# Editing an antibody Fv against a copper amine oxidase-like N-terminal domain

The target, a copper amine oxidase-like N-terminal domain-containing protein from Caldanaerobacter subterraneus (possibly just one domain of it): MLDISEEYGKAYVEDGKIFVPLWAIIEKLNGEIYWNDLKKRINIRYNNTEIELQLGKNLYTKNEEIFSMEVFPRAENNRTYVPLEFLIEGLGVKVNYTIGEGKTVLSIEEDSAEQL

The starting Fv: VH: EVKLHQSGAELVNPGASVKISCKAPGYNFKGYDIEWVKQRPGHGLEWIGEIHMGSGITNYNEKFKDKATFTADTSSNTAYMQLSSLTSDDSAVYYCAKDDEEYWGQGTTVTVSS VL: DIELTQSPSSMYASLGERVTITCKASQDIDDFLNWFQQKPGKSPKTLIYHADELADGVPSRFSGSGSGQDYSLIISSLEFEDMGIYYCLQMWFLIDTFGGGTKLELK

Co-folded model of the target and the binder:
Amino acid sequence: MLDISEEYGKAYVEDGKIFVPLWAIIEKLNGEIYWNDLKKRINIRYNNTEIELQLGKNLYTKNEEIFSMEVFPRAENNRTYVPLEFLIEGLGVKVNYTIGEGKTVLSIEEDSAEQL
Amino acid sequence: EVKLHQSGAELVNPGASVKISCKAPGYNFKGYDIEWVKQRPGHGLEWIGEIHMGSGITNYNEKFKDKATFTADTSSNTAYMQLSSLTSDDSAVYYCAKDDEEYWGQGTTVTVSS
Amino acid sequence: DIELTQSPSSMYASLGERVTITCKASQDIDDFLNWFQQKPGKSPKTLIYHADELADGVPSRFSGSGSGQDYSLIISSLEFEDMGIYYCLQMWFLIDTFGGGTKLELK
């Protein structure tokens, strides 16, 4: 279980959507994440899932199949943020969200199907 | 300055396979792709596809999906393209380029004998 | 696939002349377009990134402009070493495509 607080990478809300710091989350999940600056593209490998997404675009591939998000990845303060729906639908992780005492805590669980 | 080095020219029989190498410097191999480009004599450039050196994730132009296979060896900063079931239409110069396309390989000429 | 149409396919120009080469995309590609120069027997050389960003070491007489579907490469004052073939490349999503090329010859 990954626990993210405001101290380590702050989720934020915009127009009713939660955005989360992508790099920190993938690294905490022991995934691989790569950047192509020319194409503004991000490649992720996590368990049996391969993802390709781009800043400013709401399309991504998951294992070579094309999917869409309602909102798109963006850069804020030199960090890449993605909508929370991407973690759930793209990476297949379970997400719990807790707010208390001036902290926002995002709890992320691996999909329980298998671990390689 | 960063330079890409490709394997030497190939003369091959129809129906055979060939494997072309492209060696890139390892300054930041986590952050780059290798692009593969075909140019037949007297023709323009065609994008074959790409491989991300760190993850091994590939994207292929549909035209080349059954022709080309990309692999990578990150320990040597070398990308490979295998071309299979060669025909005279595969006779071309093949280039590799780094993801920002600032650096190109010198090209590898493949000639398929008739 | 996103198609790129370059115009003209070939042209003659005089030294010192302003040269404009165009590249039209079949859809909006949001400045995900590069320009390349290729001389006979040589590898391509990148001139412009992202529609208008000049690559390192490229002379300032080269510039790029455009947006959406319509892009241009401009040589403000043609020099002898600028002869060759020029290509545009789009890299908007997943699959890249090259334009057909523009051959630039001395008049």

Heavy-chain residues carry the prefix H:, light-chain residues L:, and target residues none. Numbering is sequential along each chain, without an antibody numbering scheme. All structures and binding outcomes here were predicted by computer, not measured.

The site was mostly strand surface, running from Y34 through R41, N43 and R45 to E52, Q54, L59 and T61, with a loop presenting L38 and K39. Acidic residues from both Fv chains surrounded K39, while CDR-H2 and CDR-L3 lay against the strands. Each variant was made from, and compared with, the best design so far, called the template.

## 1. Light chain, N to A at position 34

L:N34, in CDR-L1, only grazed L38. With alanine there, predicted affinity was essentially unchanged, and the template stayed.

L:A34 had no consistent contact with the target, although a few contacts shifted elsewhere. The amide had probably contributed little.

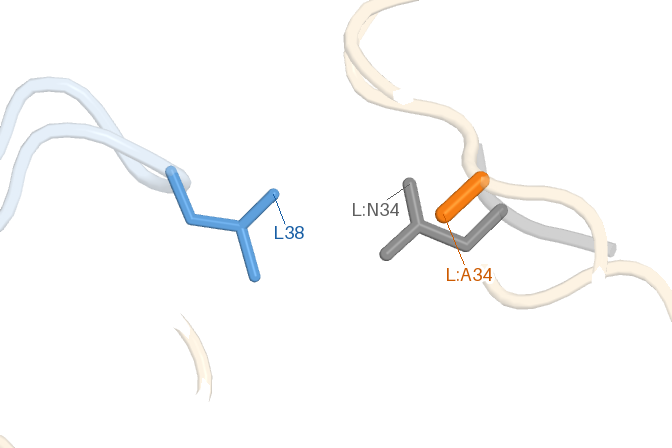
N to A at L:34 near L38, with the old side chain in gray, the new one in orange and target residues in blue. Only one of the repeated predictions is pictured each time, with dashes for its possible hydrogen bonds; the text counts only contacts that most of the models share.

## 2. Light chain, L to I at position 94

L:L94, in CDR-L3, rested against E52 and T61. Isoleucine was predicted to boost binding, and this variant became the template.

L:I94 kept those contacts and also reached R41. Elsewhere, H:S55 gained a hydrogen bond to N43, and H:D33 moved its salt bridge from R41 to K39. Isoleucine branches closer to the backbone than leucine, which may have seated the loop better on the strands.

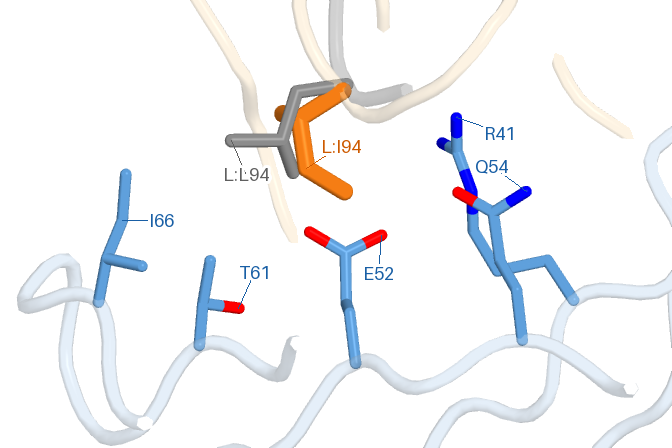
L to I at L:94, with R41, E52, Q54, T61 and I66.

## 3. Light chain, F to L at position 93

L:F93, in CDR-L3, lay across Q54, L59, Y60 and T61, and its backbone hydrogen-bonded to R41. The leucine variant was far less likely to bind, by the model, and was dropped.

No reliable placement on the target emerged, so there were no new contacts to read. Leucine is hydrophobic too, but it probably could not cover this patch as a broad, flat ring did.

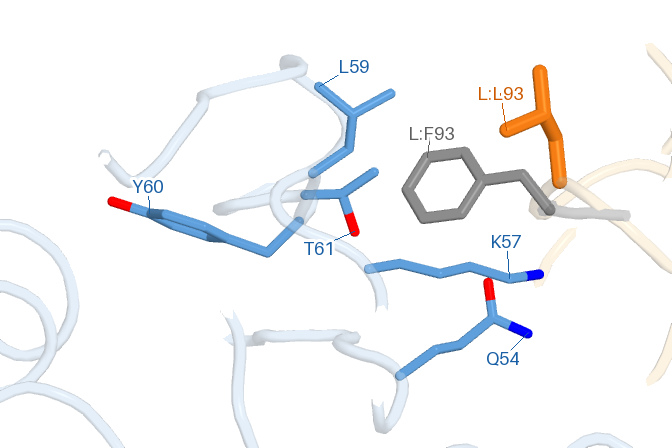
F to L at L:93, with Q54, K57, L59, Y60 and T61.

## 4. Heavy chain, H to M at position 52

H:H52, in CDR-H2, sat against Y34 and N43. Predicted affinity fell with methionine, so histidine was retained.

H:M52 touched R41 and N43 but left Y34. Nearby, H:S55 lost its hydrogen bond to N43 and its side-on contact with R45. A compact ring plausibly suited the aromatic Y34, and supported the loop, better than a flexible chain.

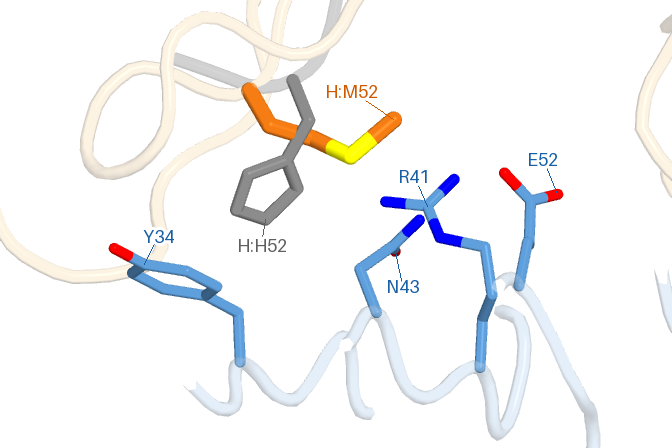
H to M at H:52, with Y34, R41, N43 and E52.

## 5. Heavy chain, N to Y at position 59

H:N59, in CDR-H2, formed a hydrogen bond with E52. Tyrosine underperformed badly in silico and was not kept.

The model could not settle on a convincing complex. Tyrosine can also donate a hydrogen bond, but its hydroxyl lies much farther from the backbone, so it may have overshot E52 while the ring crowded the interface.

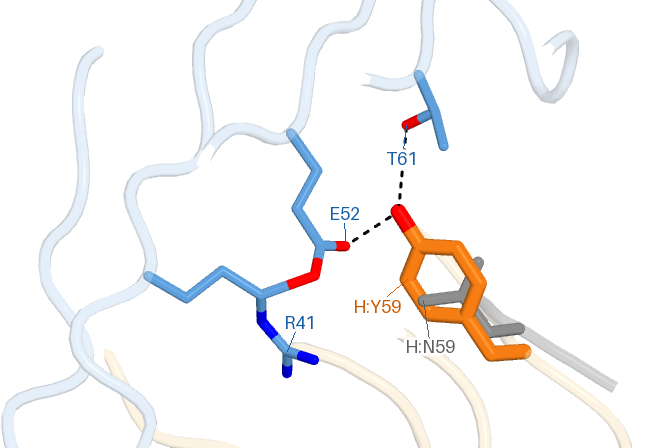
N to Y at H:59, with R41, E52 and T61.

## 6. Light chain, W to D at position 92

L:W92, in CDR-L3, leaned on K57 and L59, with backbone hydrogen bonds to Q54 and K57. Aspartate left predicted binding about level, and the template did not change.

L:D92 gave up those interactions for a salt bridge with K57, while L:F32 and L:M91 regained contact with K39. Lysine offers both a greasy stem and a charged tip, so the new pairing may have roughly offset the losses.

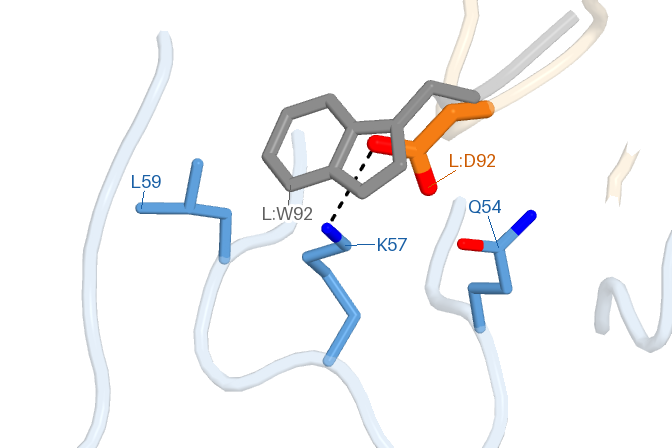
W to D at L:92, with Q54, K57 and L59.

## 7. Light chain, F to Q at position 93

This edit put a polar amide in place of the ring covering Q54, L59, Y60 and T61. It was expected to reduce affinity sharply, and L:F93 stayed.

The binding mode became too uncertain to interpret. Glutamine presumably offered too little flat, nonpolar surface, and burying its amide would be costly without hydrogen-bonding partners.

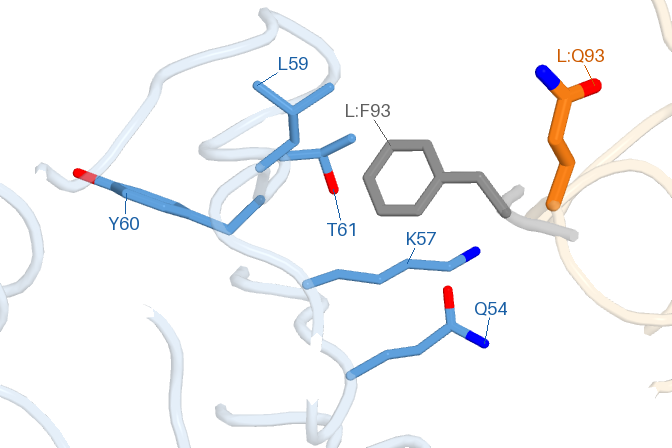
F to Q at L:93, with Q54, K57, L59, Y60 and T61.

## 8. Light chain, F to Y at position 93

Tyrosine added just a hydroxyl to the ring lying on the Q54, L59, Y60 and T61 patch. Predicted affinity fell steeply, and the variant was discarded.

Again there was no trustworthy bound structure. Aromatic character alone was evidently not enough, and the ring's tip may have pointed into a spot with no room or partner for a hydroxyl.

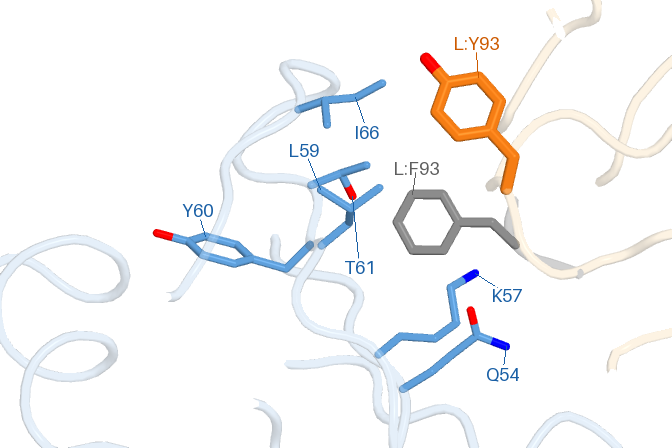
F to Y at L:93, with Q54, K57, L59, Y60, T61 and I66.

## 9. Heavy chain, I to L at position 57

H:I57, in CDR-H2, nestled against N43, E50 and E52. Leucine was predicted to diminish binding, so isoleucine remained.

H:L57 merely brushed N43, R45 and E50, and both H:H52 and H:S55 lost interactions with N43. The two side chains are isomers, which suggests that shape mattered, with branching near the backbone fitting these strands more closely.

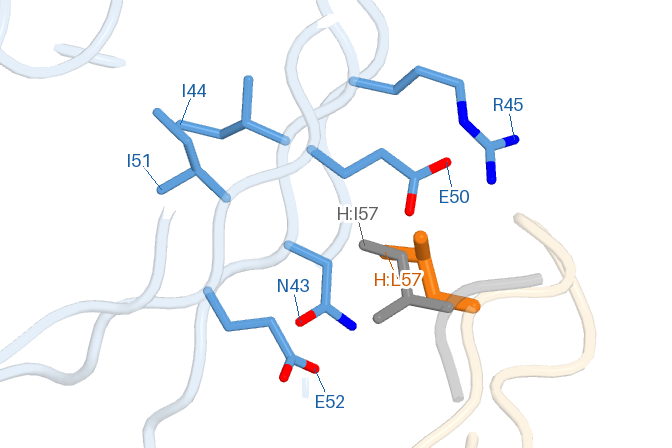
I to L at H:57, with N43, I44, R45, E50, I51 and E52.

## 10. Light chain, F to W at position 93

Tryptophan brought a larger ring system to the spot where L:F93 met Q54, L59, Y60 and T61. By the model, this variant was less likely to bind, and it was set aside.

The loss was milder than with leucine, glutamine or tyrosine. L:W93 kept the backbone hydrogen bond to R41 and most of the patch, but lost T61, and H:S55 lost its hydrogen bond to N43. The site seemed to need a flat, largely nonpolar ring, with phenylalanine the closest fit.

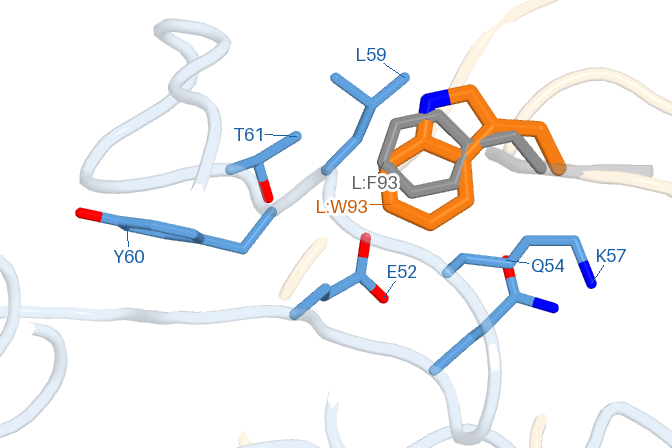
F to W at L:93, with E52, Q54, K57, L59, Y60 and T61.

## 11. Heavy chain, D to Y at position 33

H:D33, in CDR-H1, had a hydrogen bond to N36 and a salt bridge with K39. Tyrosine was expected to enhance affinity greatly, and it joined L:I94 in the template.

H:Y33 pressed against N36, K39 and R41 and hydrogen-bonded to R41, N43 and E52. The H:G31 backbone also gained a hydrogen bond to N36. The ring probably filled space that aspartate could not, while the hydroxyl, both donor and acceptor, suited the mixed polar cluster. The salt bridge may have been expendable because K39 had other acidic partners.

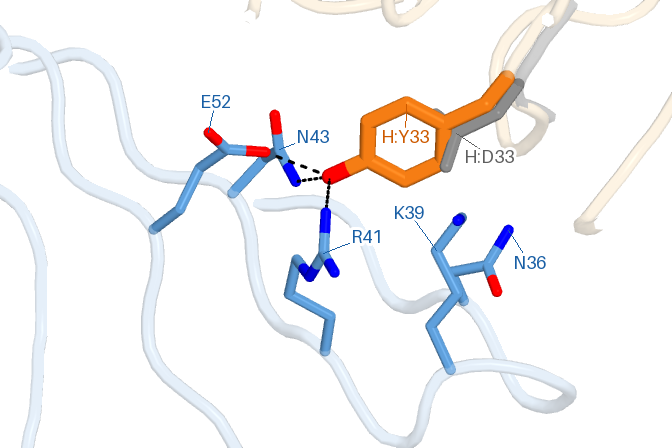
D to Y at H:33, with N36, K39, R41, N43 and E52.

## 12. Heavy chain, M to P at position 53

H:M53, in CDR-H2, had no lasting contact with the target. The proline variant underperformed by a wide margin in silico and was not carried forward.

H:P53 did not engage the target either, but its neighbours suffered. H:G54 and H:G31 lost backbone hydrogen bonds to Y34 and N36 respectively, and H:S55 came away from Y34. A new salt bridge between H:K30 and E32 did not compensate. Proline's restricted backbone likely reshaped the loop.

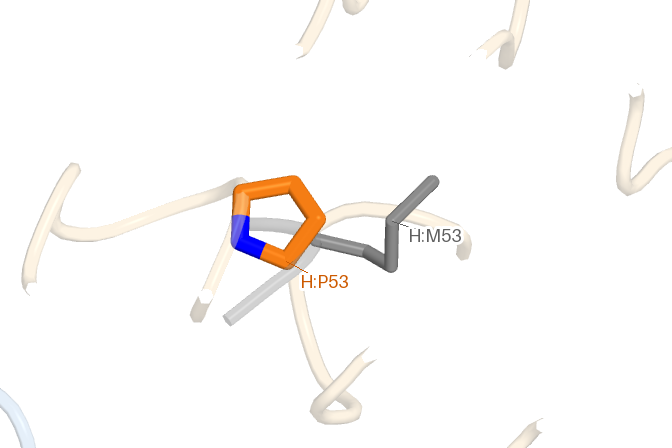
M to P at H:53, with no target residue close enough to be drawn.

## 13. Light chain, W to Y at position 92

In this template, L:W92 touched K57 and L59 and made a backbone hydrogen bond to Q54. Tyrosine performed about equally in silico, and tryptophan stayed.

L:Y92 held on to K57 and Q54 but not L59, and L:I94 lost contact with R41. Together with the aspartate result, this suggested a tolerant position, where quite different side chains could engage K57.

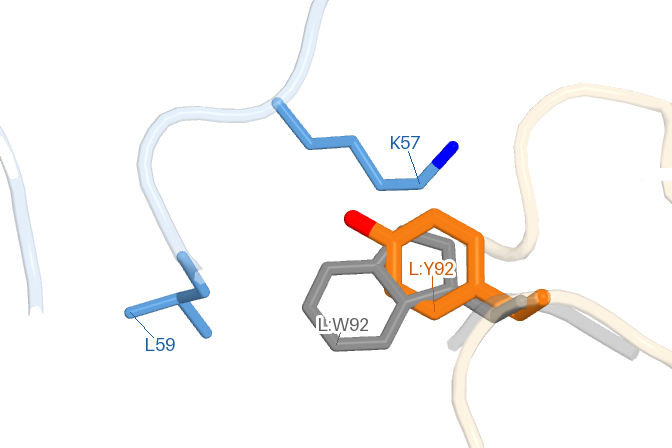
W to Y at L:92, with K57 and L59.

## 14. Light chain, H to Y at position 50

L:H50, in CDR-L2, lay against L38 and hydrogen-bonded to its backbone. The model found tyrosine about as likely to bind, so the template stood.

L:Y50 preserved both interactions and added a hydrogen bond to the D37 backbone. Either polar ring apparently served, and the added bond may have done little more than replace one with water.

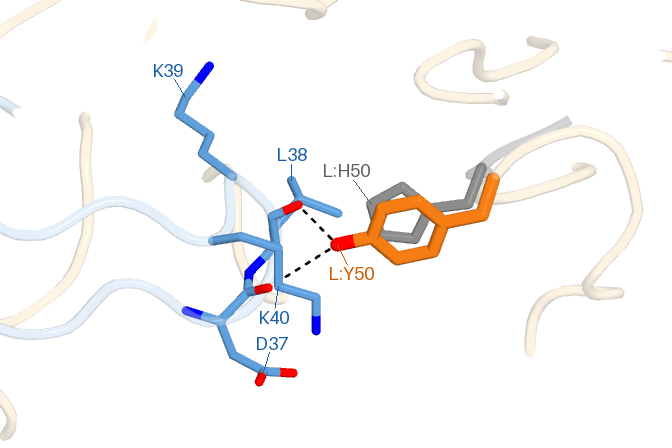
H to Y at L:50, with D37, L38, K39 and K40.

## 15. Heavy chain, D to Y at position 100

H:D100, in CDR-H3, touched L38. Predicted affinity rose with tyrosine, and the edit was carried into the template.

H:Y100 also met L38. Elsewhere, L:M91 regained K39, while H:I57, L:W92 and L:I94 each lost some contact, so the contacts alone did not explain the gain. An aromatic ring was plausibly a better neighbour for leucine than a charged carboxylate.

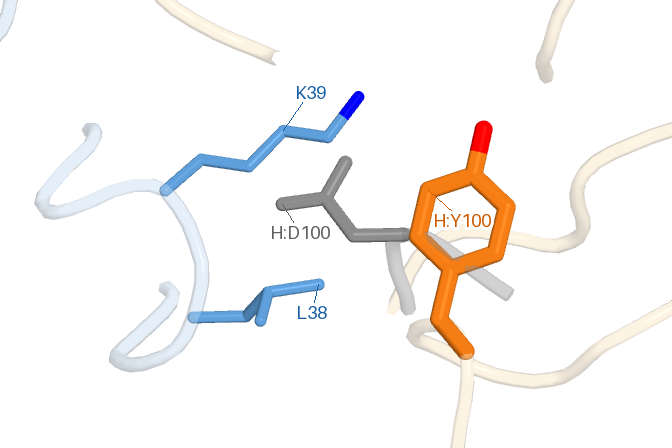
D to Y at H:100, with L38 and K39.

## 16. Light chain, F to M at position 32

L:F32, in CDR-L1, rested on K39 and K40. Methionine made no appreciable difference to predicted affinity and was not adopted.

L:M32 touched the same lysines, although the backbones of L:W92 and L:F93 lost hydrogen bonds to K57 and R41 respectively. The lysine stems seemed to accept nonpolar cover without needing a ring.

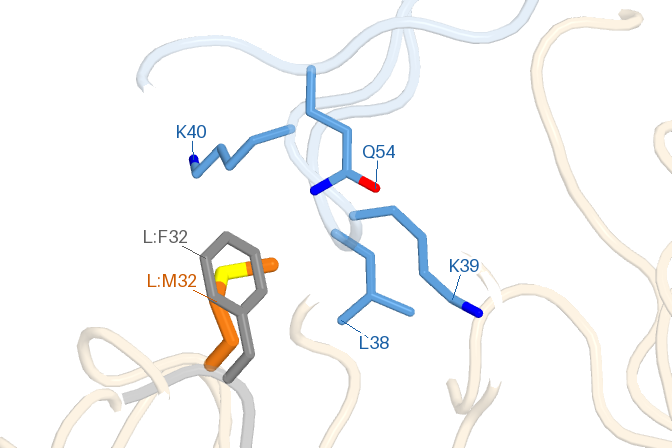
F to M at L:32, with L38, K39, K40 and Q54.

## 17. Heavy chain, G to M at position 31

H:G31, in CDR-H1, reached N36 through a backbone hydrogen bond. Methionine was expected to reduce affinity, so glycine was kept.

H:M31 preserved that bond and added contact with W35, but H:G54 lost its backbone hydrogen bond to Y34. The extra bulk may have nudged CDR-H2 off the strand, costing more than it gained.

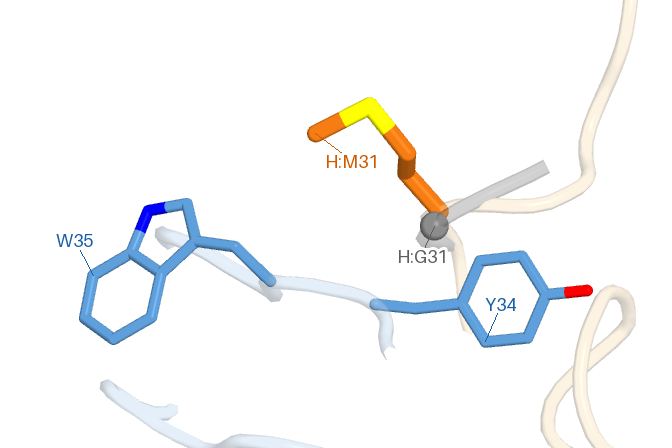
G to M at H:31, with Y34 and W35.

## The best design and what this target wants

The best design was variant 15, which combined L to I at L:94, D to Y at H:33 and D to Y at H:100. Its interface was modelled with confidence, and it was predicted to be far more likely to bind than the starting Fv.

Its sequence: VH: EVKLHQSGAELVNPGASVKISCKAPGYNFKGYYIEWVKQRPGHGLEWIGEIHMGSGITNYNEKFKDKATFTADTSSNTAYMQLSSLTSDDSAVYYCAKDYEEYWGQGTTVTVSS VL: DIELTQSPSSMYASLGERVTITCKASQDIDDFLNWFQQKPGKSPKTLIYHADELADGVPSRFSGSGSGQDYSLIISSLEFEDMGIYYCLQMWFIIDTFGGGTKLELK

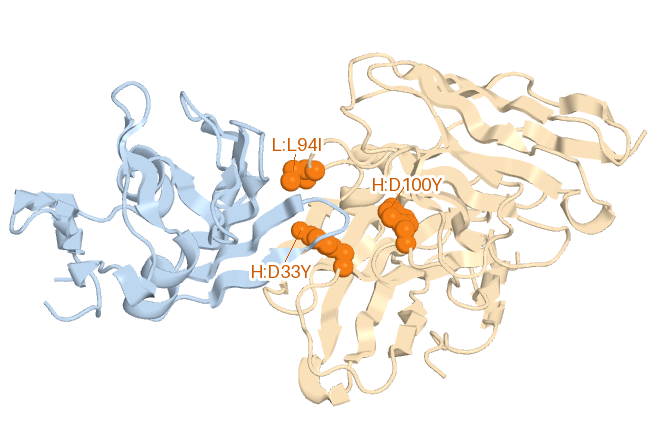
The whole final complex, with the target in pale blue, the binder in pale orange and side chains that differ from the start as orange spheres.

The predictions favored two aromatic anchors: tyrosine at H:33, reaching the polar cluster of R41, N43 and E52, and phenylalanine at L:93, covering L59, Y60 and T61. They also favored tyrosine over aspartate at H:100 beside L38, and isoleucine over leucine at both L:94 and H:57. H:E35, H:E50 and L:D96 formed salt bridges with K39 in the final model, though none was tested by editing.

Along the strands, the model preferred a compact ring at H:52, a short hydrogen-bonding side chain at H:59, and glycine at H:31. It tolerated the changes tried at L:32, L:34, L:50 and L:92, with no clear gain. The predictions argued against replacing L:F93, even with tyrosine, against added bulk at H:59 or H:31, and against proline at H:53, which appeared to disturb the backbone hydrogen bonds to Y34 and N36 without touching the target itself.